The target is a bacterial GIY-YIG domain-containing protein.

Target sequence: MNPVRDDKGWYTYVLRSKRDGKWYTGSTGDLRKRFKQHTDGEVSSTKHRGKLELIYYEMCRNEGDARSRELFLKSGMGKRYLQNRMKRFLSLTG

Starting minibinder sequence: GLSEKEIEWARTWINVTLMLMSQGYEQMKEAEKGGFTVDEVEYILENTRHAYNMAMEIAEELKSKKLAKEATRKFKKFYKLYKKVIKMLQ

The two are predicted to dock like this:
Amino acid sequence: MNPVRDDKGWYTYVLRSKRDGKWYTGSTGDLRKRFKQHTDGEVSSTKHRGKLELIYYEMCRNEGDARSRELFLKSGMGKRYLQNRMKRFLSLTG
Amino acid sequence: GLSEKEIEWARTWINVTLMLMSQGYEQMKEAEKGGFTVDEVEYILENTRHAYNMAMEIAEELKSKKLAKEATRKFKKFYKLYKKVIKMLQ
């Protein structure tokens, strides 16, 4: 049982590697569990990226919306969008 | 009853949720500068409120009034700014 699982929707999220500053974007129905999988090294796409920090997430109404949002945020336009909307938070890295 | 490992992860997770609320606050400060739509501002509110709710659930799991108070203080500070920003847009 995941007593702290949020049952209110689907999530699109962005992780940043503290080692090299690169981003990883994903989507999930259980954000707490998925973030734990990343931090435990159980996700092949991120297991070699060092310590990961969750820098952004969005709650979407359903899986399809979260998946569509994930694709956008992975694009160059999506990355620029986030950088512009999160300038002050992200400035802690530059 | 939580096990030791469950407590350790719950403490890690609440720190993440507190950071996500700080992120919402910084996004709202960017919105205060202009260039955000009402929909974007409401999206920031929705995400930040959700992070607050997650933090409160974890504080309850940990039976920590201190962490609940911290989460509430962060959300109240955020919400005050949200009210200012949304008023500017209307």

All structures and binding outcomes here are computed predictions, and none comes from an assay.

## Mutant 1: W9→E

If W9→E is applied to the binder, predicted binding goes down. W9, in the first helix, rests against the target's helical residues F35, K36 and T39. The mutant cannot be placed reliably, but a charged carboxylate is probably a poor neighbour for F35. The starting design remains the template, the best design so far and the base for further mutations.

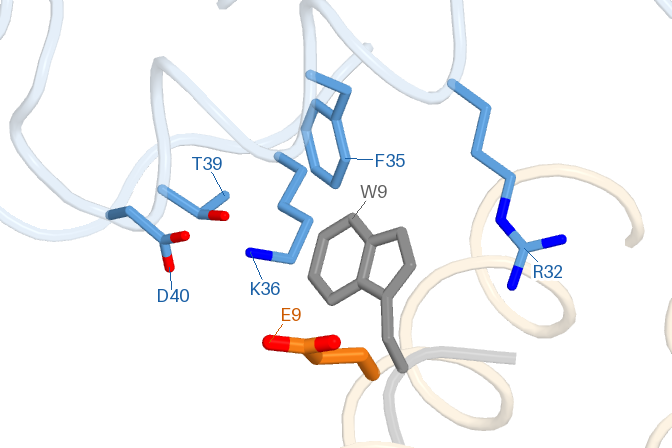
W9→E near target F35, K36 and T39, with the old side chain gray, the new one orange and target residues blue. Here and below, any dashes link polar atoms that lie close in one sampled model; a bond that most other predictions lack is treated as absent in the text.

## Mutant 2: E30→W + E61→I

Bottom line on E30→W + E61→I: poorer predicted binding. E30 in the first helix forms a salt bridge with target R88, and E61 in the second with target R32. Hydrophobic replacements cannot pair with these arginines, which may explain the loss, though no dependable model of the complex emerges and neither mutation is tested alone.

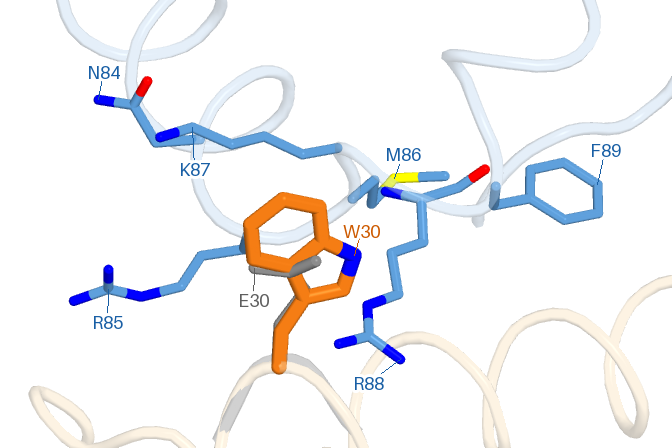
E30→W, laid onto the template's pose, near target R85, R88 and F89.

## Mutant 3: H50→D

Predicted binding after H50→D remains comparable. H50, in the second helix, hydrogen bonds to target Y11 and lies against Y11, Y57 and M59 on the target's strands. Aspartate hydrogen bonds to both tyrosines and still touches M59, so added polar contact may offset the lost ring packing. The template keeps H50.

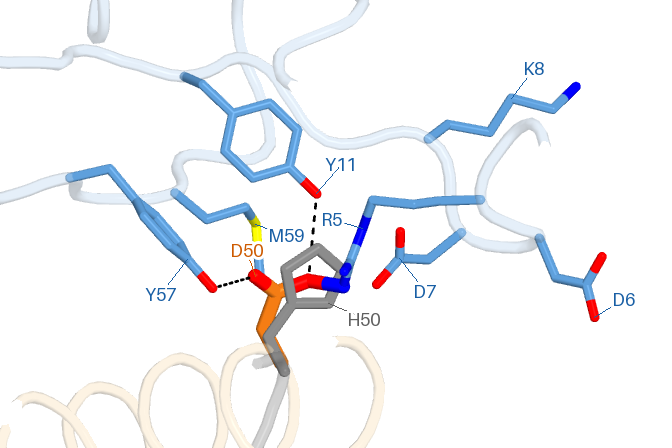
H50→D beside target Y11, Y57 and M59.

## Mutant 4: F36→D + H50→W

With F36→D + H50→W, binding is expected to stay flat. At binder loop position 36, a salt bridge to target R85 replaces packing against it. Tryptophan at 50 covers target Y11, Y57 and M59 but gives up the Y11 hydrogen bond. Both positions seem tolerant, although opposing effects could cancel. Neither mutation is kept.

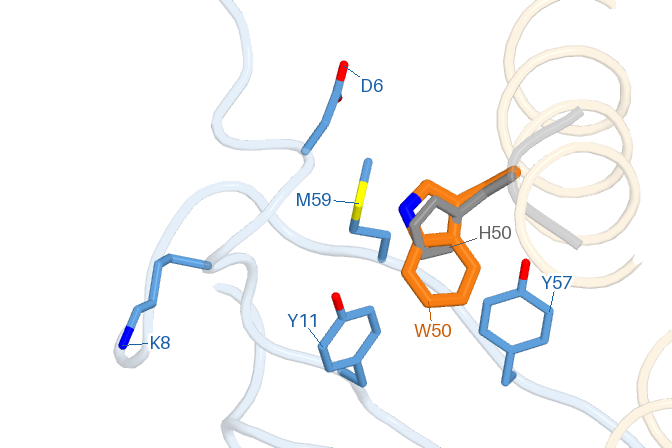
H50→W beside target Y11, Y57 and M59.

## Mutant 5: W13→Y + Y43→I

The verdict on W13→Y + Y43→I is weaker predicted binding. In the template, W13 in the first helix sits on target L31, R32 and F35, while Y43 in the second touches and hydrogen bonds to target E58. An isoleucine side chain cannot make that bond, but the mutant's placement is uncertain and either mutation could be responsible.

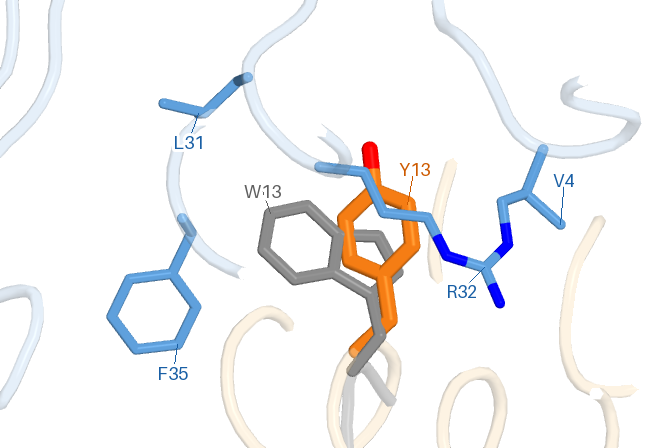
W13→Y, laid onto the template's pose, near target L31, R32 and F35.

## Mutant 6: Q23→D

Modelled binding improves after Q23→D, and this mutant becomes the template. Q23, in the first helix, leans on target Y56, M86 and F89. Aspartate keeps the M86 contact and forms a salt bridge with target R85, a likely source of the gain.

The binder also shifts. Its E8 pairs with target K51 and its T12 reaches target E53 and L54, while its W9 leaves target K36 and the backbones of its N47 and A51 lose hydrogen bonds to target Y57.

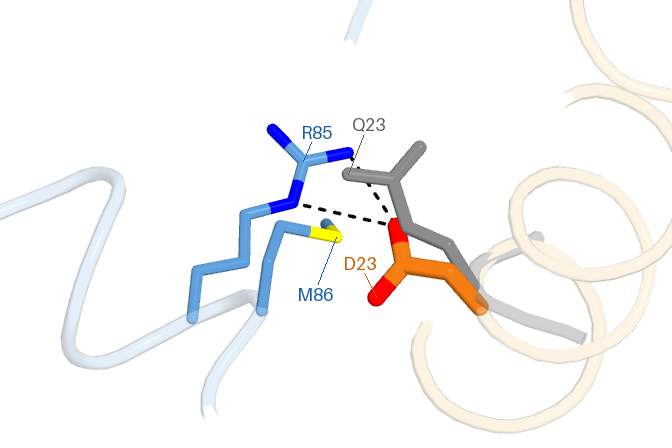
Q23→D near target R85 and M86, with the old binder laid onto the new pose.

## Mutant 7: V16→F

If V16→F is applied, predicted binding falls sharply. V16, midway along the first helix, fits against the target strand running from L54 to Y57. A phenyl ring is probably too bulky for so close an approach, although the mutant yields no trustworthy pose to confirm a clash.

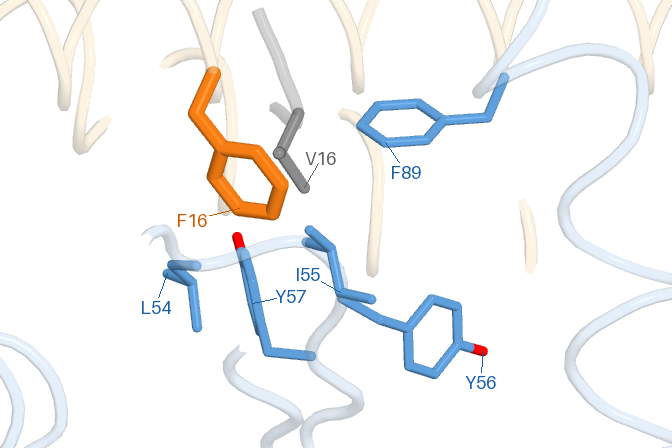
V16→F beside target L54, I55, Y56 and Y57.

## Mutant 8: K5→E + L20→Q

Bottom line on K5→E + L20→Q: poorer computed binding. Both lie in the first helix. K5 touches target T39 and hydrogen bonds to its backbone, whereas glutamate finds no lasting partner. L20 lies against target Y56 and Y57; glutamine stays on Y57 and bonds to its backbone, but loses Y56.

The binder moves too, bringing its M54 and E57 onto target P3 while losing contacts with target E53, F35 and R32. The cost cannot be assigned to either mutation.

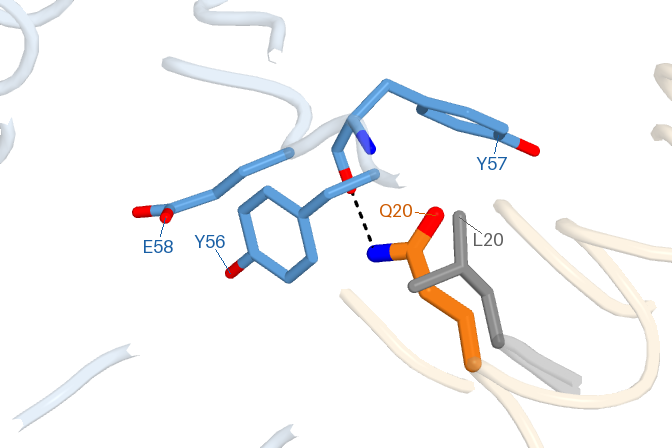
L20→Q beside target Y56, Y57 and E58.

## Mutant 9: V16→Y + L20→M

Predicted binding deteriorates severely after V16→Y + L20→M. Binder V16 and L20, a helical turn apart, together cover target L54 through Y57, and the mutant has no reliable placement. Crowding by an aromatic ring at 16 would agree with V16→F, but the methionine may also contribute.

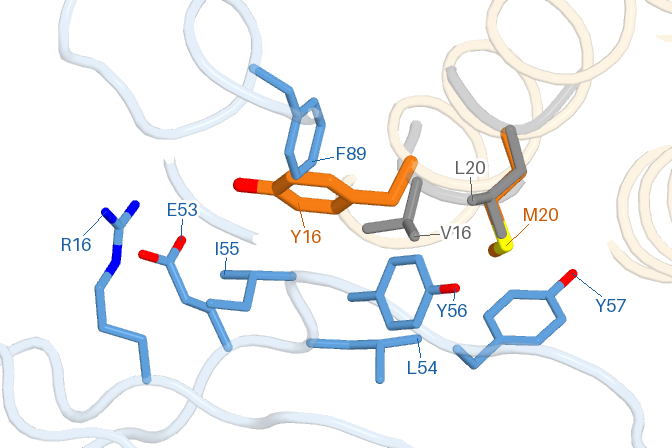
V16→Y + L20→M, laid onto the template's pose, along target L54 to Y57.

## Mutant 10: W13→M

With W13→M, predicted binding rises greatly, and the mutant becomes the template. Tryptophan contacts target L31, R32, F35 and L54, whereas methionine settles against target Y57. Binder T12 also leaves target E53, and binder E57 loses its salt bridge to target R32. These contacts do not explain so large a gain; a slimmer, flexible side chain may let the helix seat more comfortably.

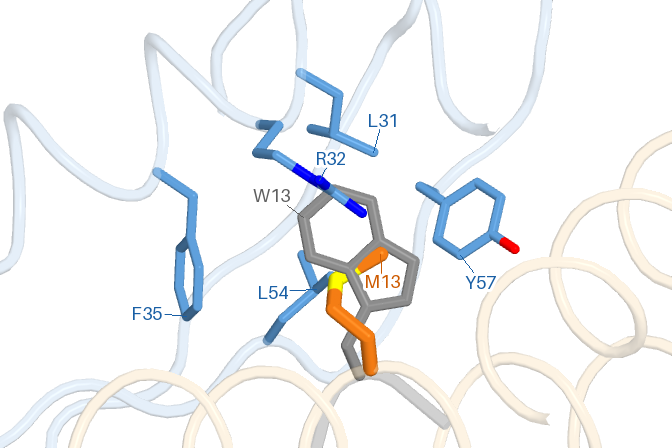
W13→M among target L31, R32, F35, L54 and Y57.

## Mutant 11: M54→L

The verdict on M54→L is essentially unchanged predicted binding. M54, in the second helix, touches target V4, while leucine only grazes target Y57. Neither contact appears to matter much, and the template keeps methionine.

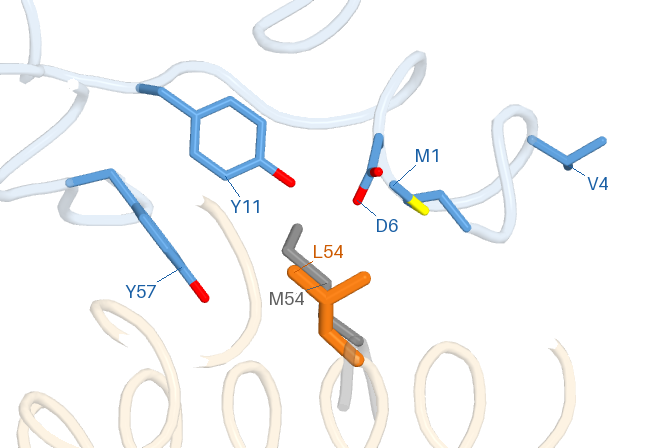
M54→L near target V4 and Y57.

## Mutant 12: N47→Q

Computed binding after N47→Q stays about level. Either amide at this second-helix position hydrogen bonds to the backbone of target M59, so the extra methylene seems to be accommodated without adding anything. N47 stays.

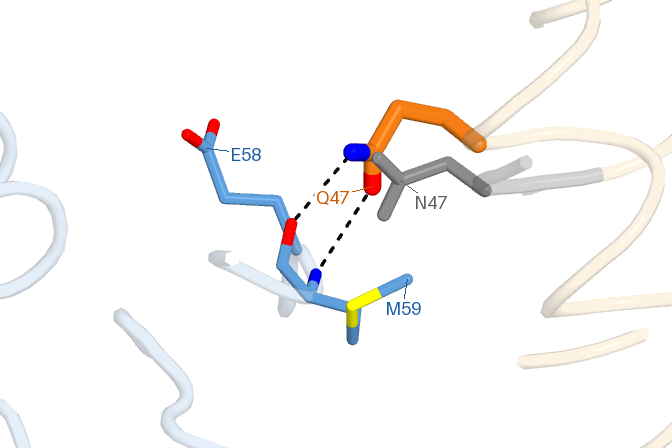
N47→Q beside target E58 and M59.

## Mutant 13: D23→P

If D23→P is applied, binding is expected to drop steeply. In the template, D23 pairs with target R85 and touches M86 and F89. Proline removes the charge and lacks the backbone amide hydrogen that a helix relies on. Both effects could hurt, but the mutant's position on the target is unresolved.

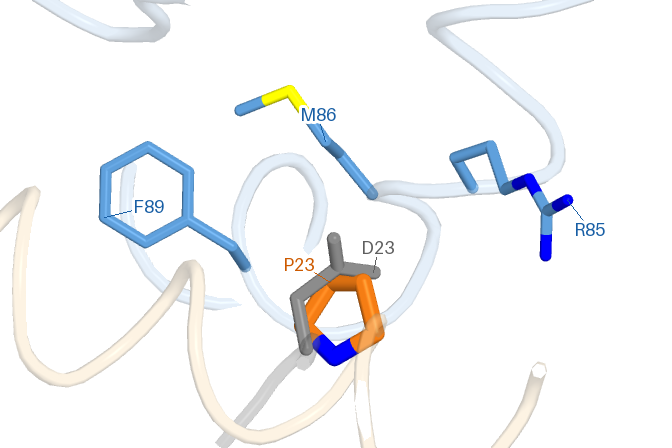
D23→P near target R85, M86 and F89.

## Mutant 14: W9→A + M19→Y

Bottom line on W9→A + M19→Y: improved predicted binding, and both mutations enter the template. Alanine at 9 still touches target F35, suggesting that a large ring is unnecessary there. Further along the first helix, M19 reaches only target F89, while tyrosine spreads across M86, R88 and F89.

The binder resettles, bringing its M13, V16 and T17 onto target F35, F89 and Y57, respectively. Its S22 and D23 lose packing against target F89 and M86, and its E26 loses a salt bridge to target R88. Broader aromatic packing and reduced bulk at 9 are both plausible causes, and neither is isolated.

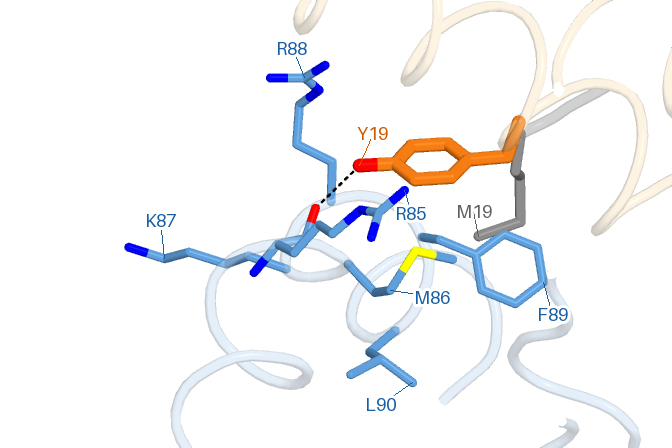
M19→Y beside target M86, R88 and F89.

## Mutant 15: L20→M

Modelled binding deteriorates sharply after L20→M. Leucine and methionine both contact target Y56, Y57 and M86, so the contacts leave the loss unexplained. Leucine's branched, less flexible shape may fill this hydrophobic site better.

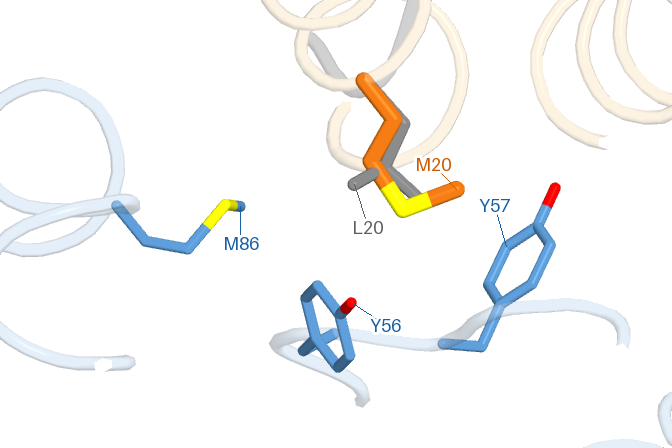
L20→M among target Y56, Y57 and M86.

## Mutant 16: D23→Q

If D23→Q restores the starting residue, predicted binding goes down. Aspartate lies against target R85 and forms a salt bridge with it, while neutral glutamine merely brushes it. Together with the earlier gain from Q23→D, this supports a preference for negative charge here, and D23 stays.

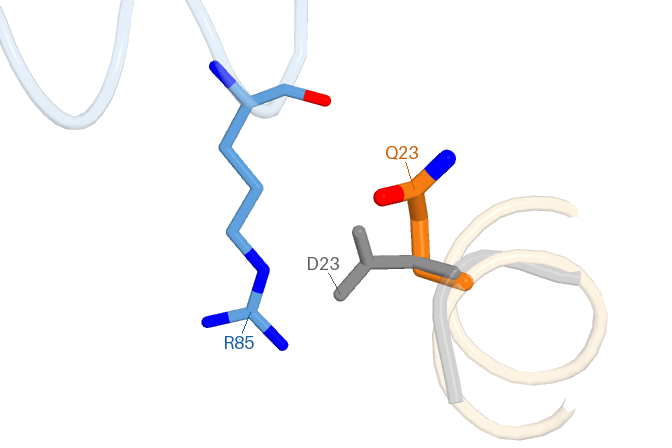
D23→Q beside target R85.

## Mutant 17: T12→N

The verdict on T12→N is stronger predicted binding, making this mutant the template. T12, in the first helix, touches target F35. Asparagine instead lies against target E53 and L54 and hydrogen bonds to the L54 backbone. Its amide probably helps by fastening the helix to that strand.

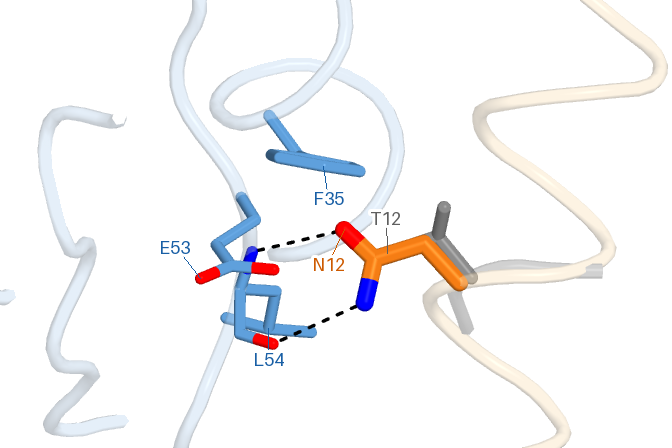
T12→N near target F35, E53 and L54.

## Mutant 18: M13→F + V16→A

Predicted binding is much weaker after M13→F + V16→A. In this template M13 contacts target L31, R32, F35 and L54; phenylalanine keeps these and adds Y57. V16 touches target L54, I55, Y57 and F89, of which alanine retains only L54. Binder Y19 and L20 also lose packing on target R88 and M86, and binder Y43 loses its hydrogen bond to target E58. Excess bulk at 13, a gap at 16, or both could be responsible.

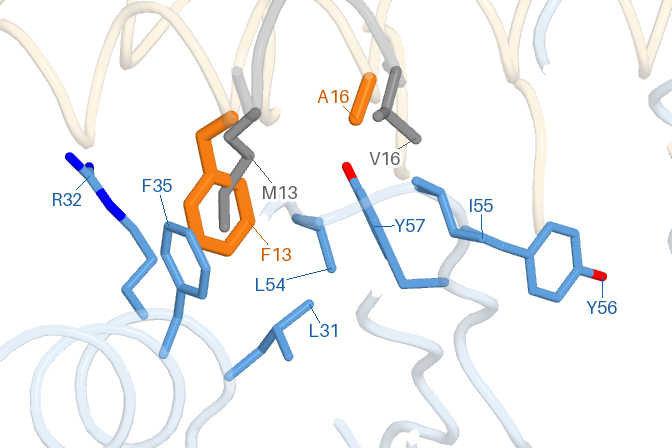
M13→F + V16→A near target L31, F35, L54 and Y57.

## Mutant 19: Y19→I + L20→I

With Y19→I + L20→I, computed binding falls steeply. Y19 hydrogen bonds to the backbone of target R85 and covers M86, R88 and F89, whereas isoleucine reaches only F89. At binder position 20, isoleucine keeps target Y57 but loses Y56 and M86. Binder D23 stops packing against target R85, and binder D39 and Y43 lose polar links to target R61 and E58. The β-branched side chains seem to lack the necessary reach, though their effects cannot be separated.

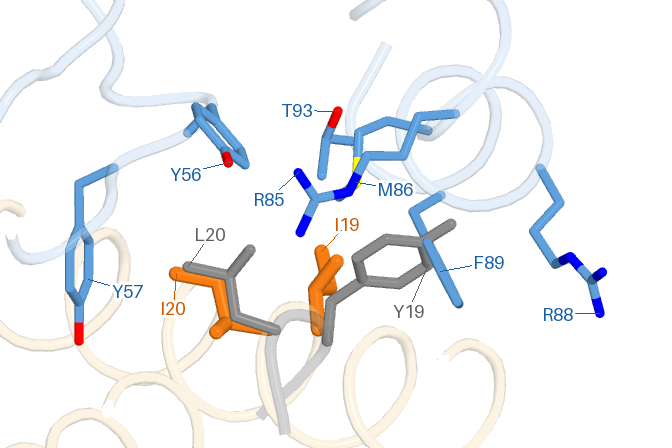
Y19→I + L20→I near target Y56, Y57, M86 and F89.

## The resulting design

The best design overall is mutant 17, which carries W9→A + T12→N + W13→M + M19→Y + Q23→D and is predicted to bind far better than the starting design.

Final sequence: GLSEKEIEAARNMINVTLYLMSDGYEQMKEAEKGGFTVDEVEYILENTRHAYNMAMEIAEELKSKKLAKEATRKFKKFYKLYKKVIKMLQ

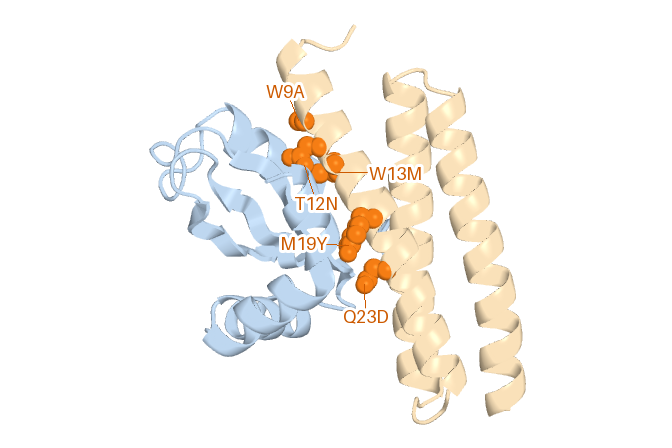
The whole final complex, with the target pale blue, the binder pale orange and side chains that differ from the start as orange spheres.

## What this target wants from a binder

The predictions favor a first helix fitted closely against target L54 to Y57, between the helical patches around target F35 and F89. Its hydrophobic core does best with flexible methionine at 13, compact valine at 16 and leucine at 20. On either side, they favor asparagine at 12 to bond with the target L54 backbone and aspartate at 23 to pair with target R85. Tyrosine at 19, covering target M86, R88 and F89, is favored in combination with alanine at 9.

The second helix adds acidic partners for target R32 and R61 and hydrogen bonds to target Y11, E58 and M59. Its positions 47, 50 and 54 tolerate the replacements tried, without predicted gain.

The predictions argue against glutamate at 9, tryptophan at 13, phenylalanine at 16, methionine at 20, and glutamine or proline at 23. Evidence from paired mutations, which is less certain, also discourages other aromatics at 13, tyrosine or alanine at 16, isoleucine at 19, and glutamine or isoleucine at 20. In this core, hydrophobicity alone appears insufficient, and the favored side chains match their sites in size and shape.